Target: DUF3825 domain-containing protein from Eubacteriales.

Target sequence: MAYEKLLNEIYAAVSLKYLWKEYEPYFVKSESPDWINPNMDFGLEVSQALLPDDGQEESFIEKYLGCRKEELPSLAFDKYGERLNFYNGRFWAILPDNTVQQDYLSKAKYRFDRKLEKLNANYIHKHYNGLYLFLHPTDENDIDAGALFEYMRYTQEKKKMRFDRVFLNCVKTIYVCNYENNTIEPIVLPPNAENFLNTEAEYLRNCCDWKDGTALEMKRGDESF

Starting minibinder sequence: MKESLEKLKEAAEKAEKGLRDDERLLVRYVRGTLTFRIYVKDDDSDELKFVEIVKANDKLYRR

Computed backbone of the complex, before any changes:
Amino acid sequence: MAYEKLLNEIYAAVSLKYLWKEYEPYFVKSESPDWINPNMDFGLEVSQALLPDDGQEESFIEKYLGCRKEELPSLAFDKYGERLNFYNGRFWAILPDNTVQQDYLSKAKYRFDRKLEKLNANYIHKHYNGLYLFLHPTDENDIDAGALFEYMRYTQEKKKMRFDRVFLNCVKTIYVCNYENNTIEPIVLPPNAENFLNTEAEYLRNCCDWKDGTALEMKRGDESF
Amino acid sequence: MKESLEKLKEAAEKAEKGLRDDERLLVRYVRGTLTFRIYVKDDDSDELKFVEIVKANDKLYRR
């Protein structure tokens, strides 16, 4: 499983358990959906608002990590430019693309449409079906969550299978789109929660082999902040 | 971005002091959280030891 994909799946489950007690005690790892919560009969699909080209960055990093500048293919400099970053003369990072961050709504709509199609094809439906979508904003004010909420409502309203909940992760704010009562609610994470959730997700990613049926157990049992 | 990169380099310099000869630093950008993540990688293993998170959205304002 790709590094960032698994990390985001774990973060999604951990953040929901942190924010709402009804997601206790466990999410169980699956495939289509990514998580199943048996207590709620809830299936959670997790995705990033990315276009197909964005996956090539991860493959590039895996192939060329630690290489000197002259060892990188010349086309990489044309493609990534100043985003290629070096430490002690060796490649170690591709910096974020500001252009990608500014086009977040188009990416979110694209990804939602693809996930809605998946939900209506080869998918294990539960009584409740959710989508957790990372939007990658560089500034909270770049998010028109209301417009996205209405787009998703309209797009899915005549589909056989629909998402009952969509969680829009905007880093410091999670928008809960509830399609059972057609509401949208912003939940702002406290500053200590952001660090806790990121750290917990990192430890959980490394704690076991994430196969179908693996139960997610949080490092800390205390869920109050 | 310049401030975030300076913080990343500072964190990397701290982490480098504790490395064994068969270890090196790896930095990943995680788009979902807008963070840089510092890991230690053993040359002979695919295992990544998590070290530190550095926020990447600070001063990510356009040039």

All structures and binding outcomes here were computed, and confirming them would take experiments.

## Variant 1: V27W, T33I

With V27W and T33I in place, predicted binding was far weaker than for the parent sequence, here the starting design. The binder's Val27, on strand 1, had rested against target Trp92, and its loop residue Thr33 against target Tyr11 and Asn198. The variant could not be placed reliably on the target. Either larger side chain may have crowded its site, and neither was kept.

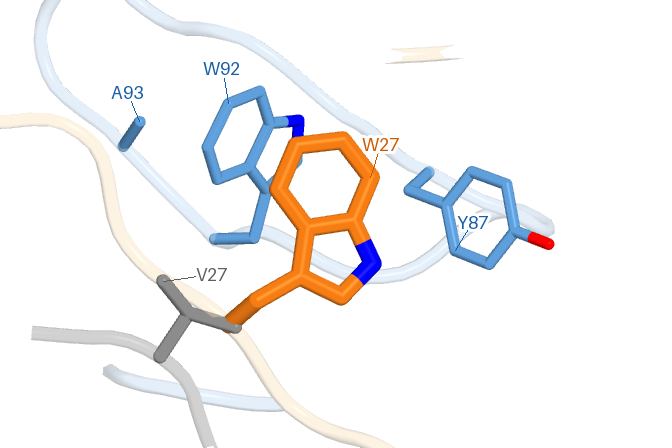
V27W near target Tyr87, Trp92 and Ala93, with the old side chain gray, the new one orange and target residues blue. Dashes in these pictures mark polar contacts in a single prediction; only those that persist from model to model count as bonds in the text.

## Variant 2: Y29E, R31L

With Y29E and R31L, the modelled complex seemed more loosely bound, and both were dropped. On strand 1, binder Tyr29 had covered target Pro96, while Arg31 in the following loop formed salt bridges with target Glu4 and Glu57. No dependable pose emerged, so the cost of losing the ring could not be separated from that of losing the positive charge.

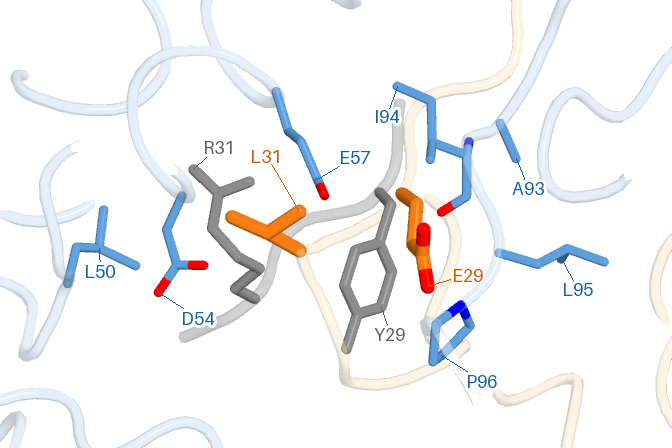
Y29E and R31L with target Leu50, Asp54, Glu57 and Pro96.

## Variant 3: L26G, F50E

Entry for the L26G, F50E variant. Predicted verdict: impaired binder, not kept. Binder Leu26 had touched target Leu65, and binder Phe50, on strand 3, had lain against target Glu202. The new binding geometry was uncertain. Glycine may have loosened strand 1, or the added glutamate may have repelled Glu202.

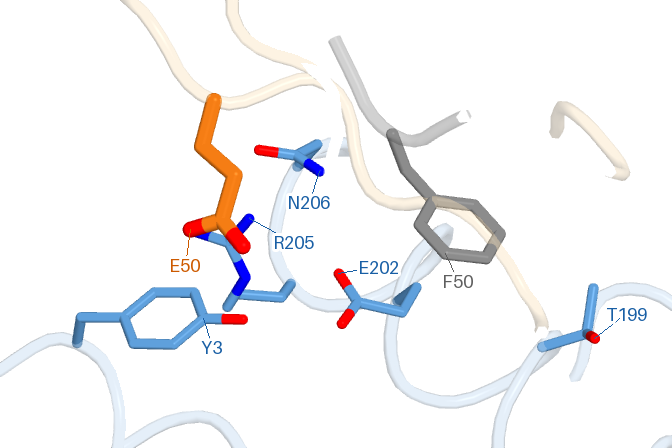
F50E laid onto the parent pose, near target Tyr3, Glu202 and Arg205.

## Variant 4: F36R, I53E

The F36R, I53E variant's predicted grip on the target was far looser than before, so the parent sequence stayed. Binder Phe36, on strand 2, had made no consistent target contact, whereas binder Ile53, on strand 3, had met target Asn198. Replacing these hydrophobic residues with charges could have disturbed the fold or the interface, but there was no trustworthy pose to check.

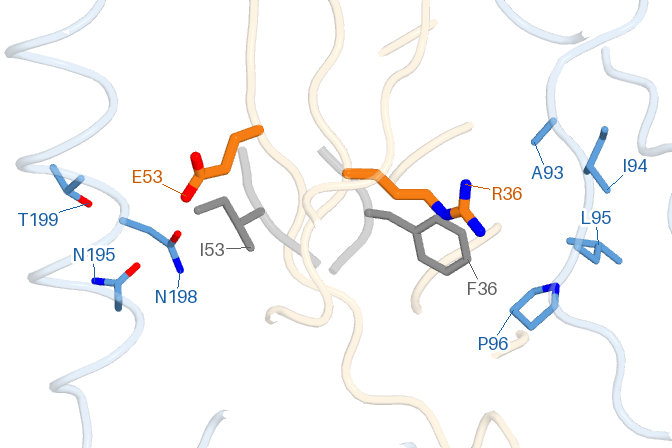
F36R and I53E with target Leu95, Pro96, Asn198 and Thr199.

## Variant 5: R31N, Y61S

Relative to the parent sequence, R31N with Y61S made a far poorer predicted binder, which was discarded. Besides forming salt bridges, binder Arg31 had leaned on target Leu50 and His136. Tyr61, in the binder's tail, had only grazed target Asn98. Shorter polar side chains might have left these surfaces uncovered, although the variant's placement was unresolved.

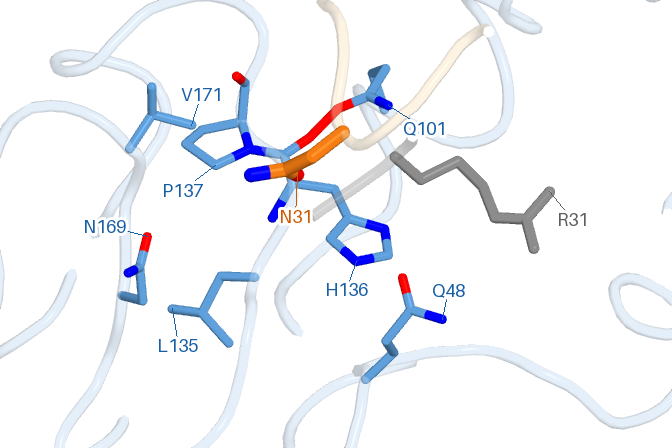
R31N laid onto the parent pose, near target Gln48, His136 and Val171.

## Variant 6: V30N, G32A

With V30N and G32A in place, predicted binding was far stronger than for the parent sequence. At the end of strand 1, binder Val30 had contacted target Tyr3, Glu4 and Leu7; Asn30 instead hydrogen-bonded to target Asn8. In the binder's loop, Gly32 had only skimmed the surface, whereas Ala32 settled against target Gln48 and Phe134 and made a backbone hydrogen bond to Gln48. The added methyl plausibly filled a small hollow.

Binder Arg31 gained a salt bridge to target Asp54 but lost its backbone hydrogen bond to target Glu4. Both changes entered the parent sequence.

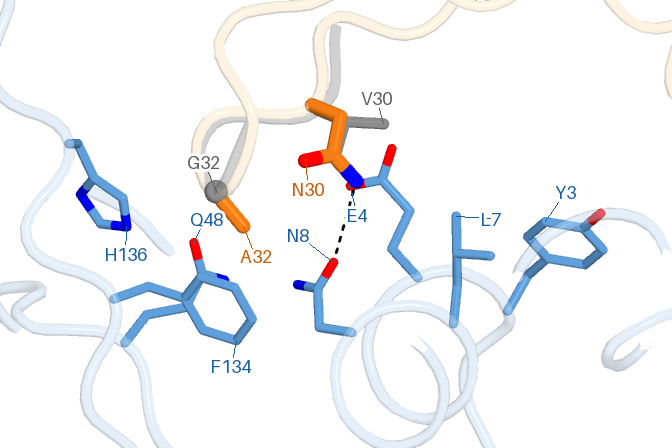
V30N and G32A with target Glu4, Asn8, Gln48 and Phe134.

## Variant 7: A12S, R62Q

With A12S and R62Q, the modelled complex seemed just as tightly bound. On the binder's helix, Ser12 kept alanine's contact with target Tyr87 and also reached target Trp92. In the tail, Gln62 brushed target Asn98 as lightly as arginine had. Little appeared to be gained or lost, and neither change was kept.

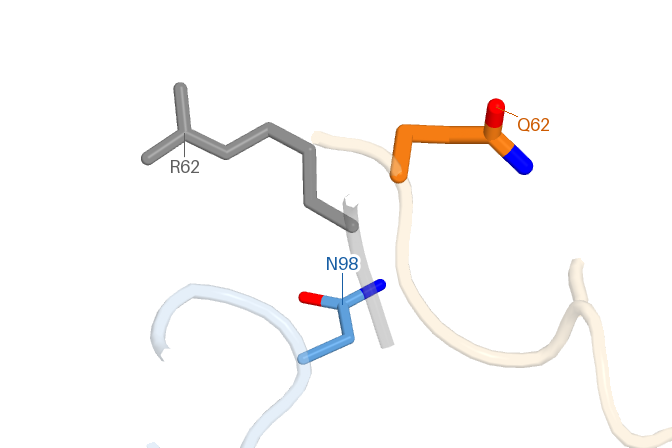
R62Q beside target Asn98, with the old binder laid onto the new pose.

## Variant 8: N30V, Y61R

Entry for the N30V, Y61R variant. Predicted verdict: equivalent binder, not adopted. Restoring binder Val30 traded the hydrogen bond to target Asn8 for contact with target Glu4. Binder Tyr61 had lain against target Asn98, Val100 and Thr138, but Arg61 scarcely reached the surface. Since Asn30 seemed dispensable, Ala32 became the likelier source of the gain in variant 6.

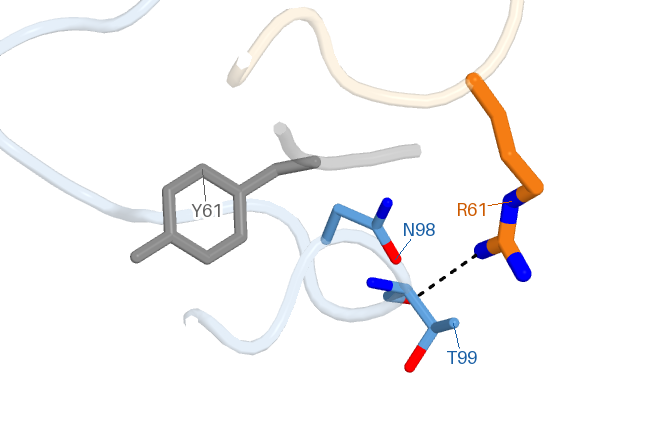
Y61R beside target Asn98 and Thr99, with the old binder laid onto the new pose.

## Variant 9: Y29W, N30F

The Y29W, N30F variant's computed grip was no tighter or looser than before. Binder Trp29 covered target Pro96 as tyrosine had, consistent with proline's liking for aromatic faces. Binder Phe30 exchanged the bond to target Asn8 for packing against target Tyr3, Glu4 and Leu7. Binder Arg31 lost its salt bridges, perhaps offsetting the new contacts. The parent sequence stood.

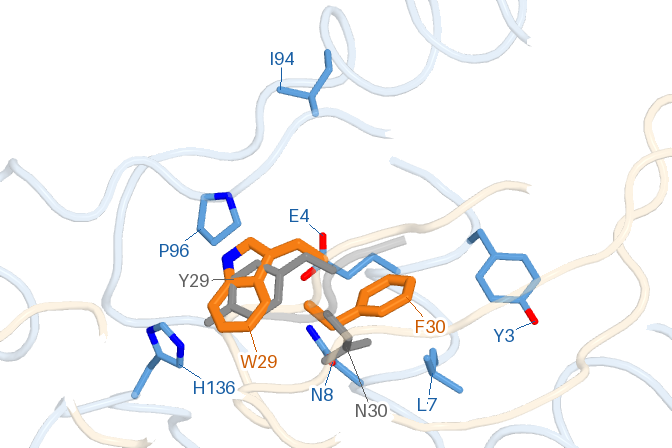
Y29W and N30F with target Tyr3, Glu4, Leu7, Asn8 and Pro96.

## Variant 10: E13I, E16D

Relative to the parent sequence, E13I with E16D made an equivalent predicted binder, and neither was retained. Position 13 of the binder's helix only grazed target Tyr87 with either side chain. Binder Glu16 had hydrogen-bonded to target Tyr87 and Asn88, while the shorter Asp16 simply rested on Tyr87. Those bonds may have been worth little in competition with water.

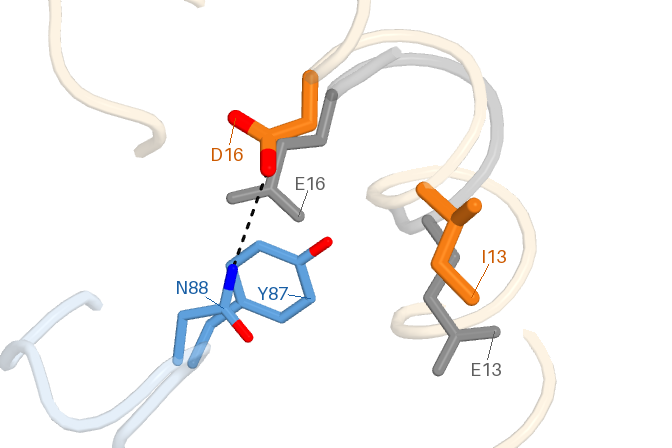
E13I and E16D beside target Tyr87 and Asn88.

## Variant 11: R31L, L48T

With R31L and L48T in place, predicted binding was about the same as for the parent sequence, which was kept. Binder Leu31 gave up the salt bridges to target Asp54 and Glu57, but nestled against target Leu50 and His136, with a backbone hydrogen bond to the latter. In another binder loop, Thr48 largely lost leucine's contact with target Tyr3. Nonpolar packing apparently could replace charge pairing at position 31, casting suspicion on Y29E in variant 2, though that variant had a different parent.

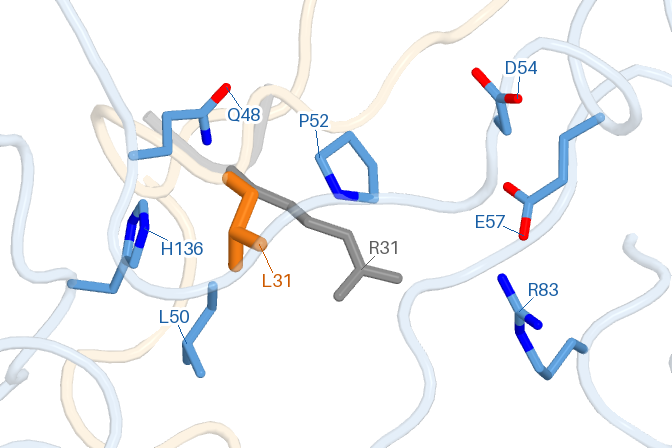
R31L among target Leu50, Asp54, Glu57 and His136.

## Variant 12: E16K, K59N

With E16K and K59N, the complex seemed just as tightly bound in the prediction. Binder Lys16 touched target Tyr87 without glutamate's hydrogen bonds, and binder Asn59 lost lysine's salt bridge to target Asp139. A new hydrogen bond from binder Glu13 to Tyr87 may have compensated. Neither change was carried forward.

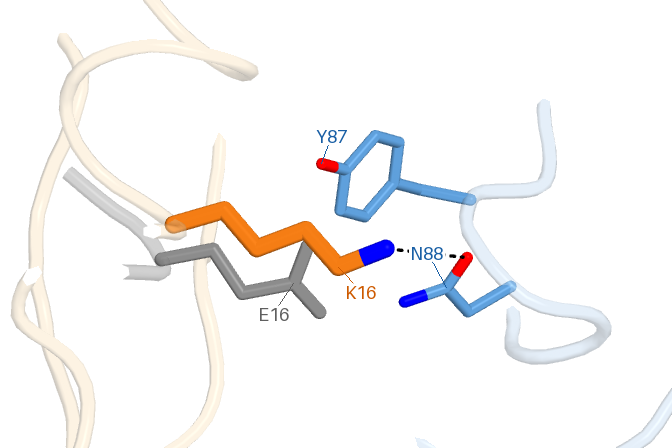
E16K beside target Tyr87 and Asn88.

## Variant 13: Y29S, F50E

Entry for the Y29S, F50E variant. Predicted verdict: severely impaired binder, discarded. The binder lost the rings that had covered target Pro96 and Glu202, and no convincing pose was found. The result echoed variants 2 and 3, suggesting that one or both aromatic contacts mattered.

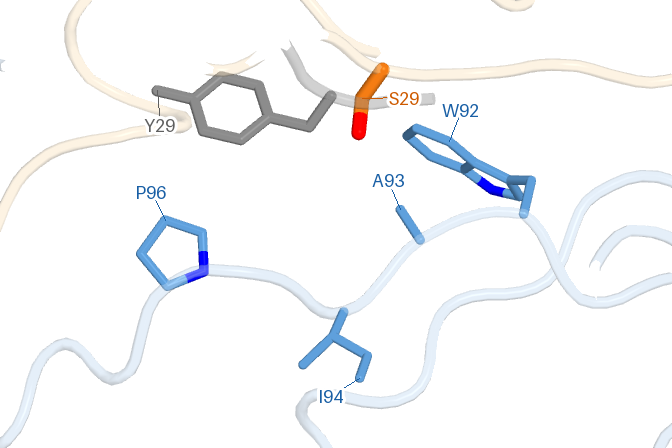
Y29S near target Trp92, Ile94 and Pro96.

## Variant 14: A32F, T33V

The A32F, T33V variant's predicted grip was far looser than before, and it was set aside. Binder Phe32 still met target Gln48 and Phe134 and reached target Leu50, but the backbone hydrogen bond to Gln48 was gone. Binder Val33, lacking threonine's hydroxyl, held target Tyr11 but lost target Asn198. The bulky ring may have pushed the loop out of its seat.

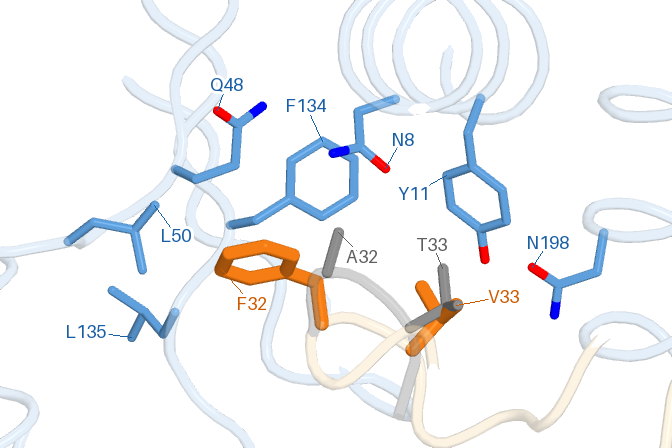
A32F and T33V with target Tyr11, Gln48, Leu50, Phe134 and Asn198.

## Variant 15: Y29S, A32V

Relative to the parent sequence, Y29S with A32V made a poorer predicted binder, and both were dropped. Binder Ser29 hardly reached target Pro96. Binder Val32 contacted target Asn8, Leu50 and Phe134 but lost alanine's packing and hydrogen bond with target Gln48. Too little side chain at 29, too much at 32, or both could have explained the loss.

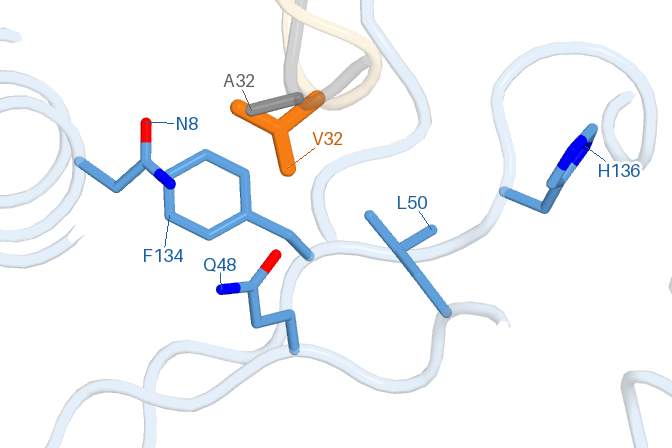
A32V among target Asn8, Gln48, Leu50 and Phe134.

## Variant 16: K9Y, Y61F

With K9Y and Y61F in place, computed binding was stronger than for the parent sequence. On the binder's helix, Lys9 had lacked a stable partner, whereas Tyr9 lay against target Tyr87 and hydrogen-bonded to target Asn85. Binder Phe61 kept tyrosine's contact with target Thr138 but exchanged target Asn98 and Val100 for Pro96. Better ring packing at either site could have accounted for the gain. Both changes joined the parent sequence.

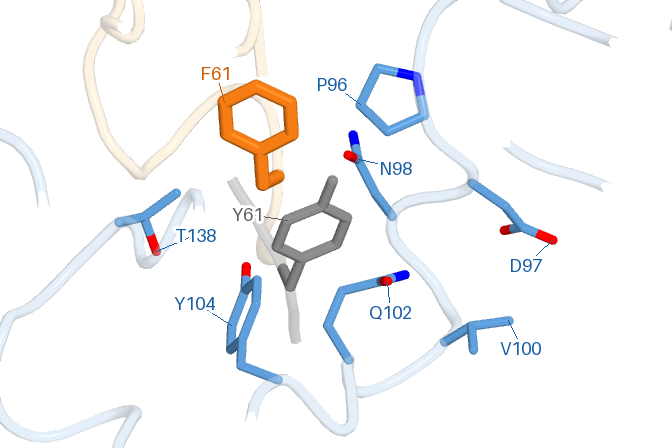
Y61F near target Pro96, Asn98, Val100 and Thr138.

## Variant 17: V27I, K49N

With V27I and K49N, the modelled complex seemed more tightly bound, and both were kept. Binder Ile27 sat against target Tyr87 and Trp92 as valine had, and its extra carbon perhaps improved the fit. Binder position 49, on strand 3, had no lasting target contact before or after, leaving its role unexplained. The hydrogen bond from binder Tyr9 moved from target Asn85 to Trp92, and binder Leu5 and Tyr29 gained contact with target Leu95.

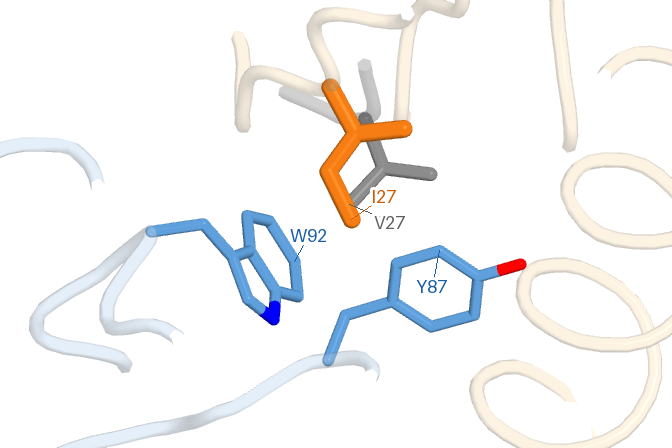
V27I beside target Tyr87 and Trp92.

## The resulting design

Variant 17 was the best design overall, with a confidently modelled interface and far stronger predicted binding than the start. It carried K9Y, V27I, V30N, G32A, K49N and Y61F.

Final sequence: MKESLEKLYEAAEKAEKGLRDDERLLIRYNRATLTFRIYVKDDDSDELNFVEIVKANDKLFRR

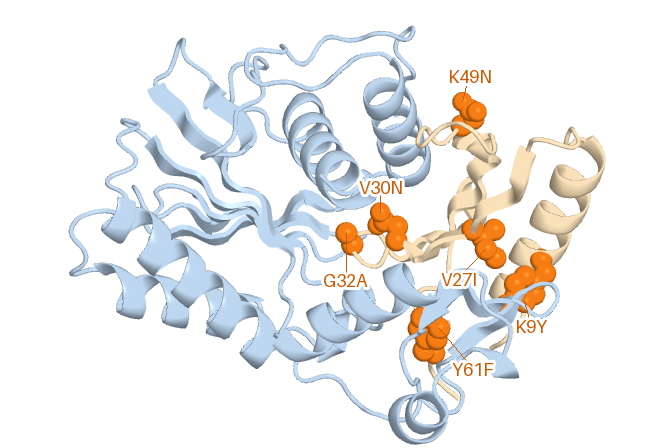
The whole final complex, with the target pale blue, the binder pale orange and side chains that differ from the start as orange spheres.

## What the predictions favored

Changes came in pairs, so preferences at single positions remained inferences. Around target Tyr87 and Trp92, the predictions favored aromatic and medium-sized nonpolar side chains, such as binder Tyr9 and Ile27. Target Leu95 and Pro96 were suited by rings: tyrosine or tryptophan at binder position 29, and phenylalanine at 61. Alanine at binder position 32 seemed the best size for target Gln48 and Phe134. Binder Thr33, Phe50 and Ile53, along the target helix bearing Asn198 and Glu202, appeared worth preserving.

Several polar contacts were negotiable. Binder positions 16, 30, 59 and 62 tolerated substitution, and with Ala32 present, position 31 accepted arginine or leucine.

The changes to avoid in the binder were those that accompanied weaker predicted binding: tryptophan at 27, valine or phenylalanine at 32, loss of the ring at 29, glycine at 26, Asn31 together with Ser61, and charges in place of the hydrophobic residues at 36, 50 and 53.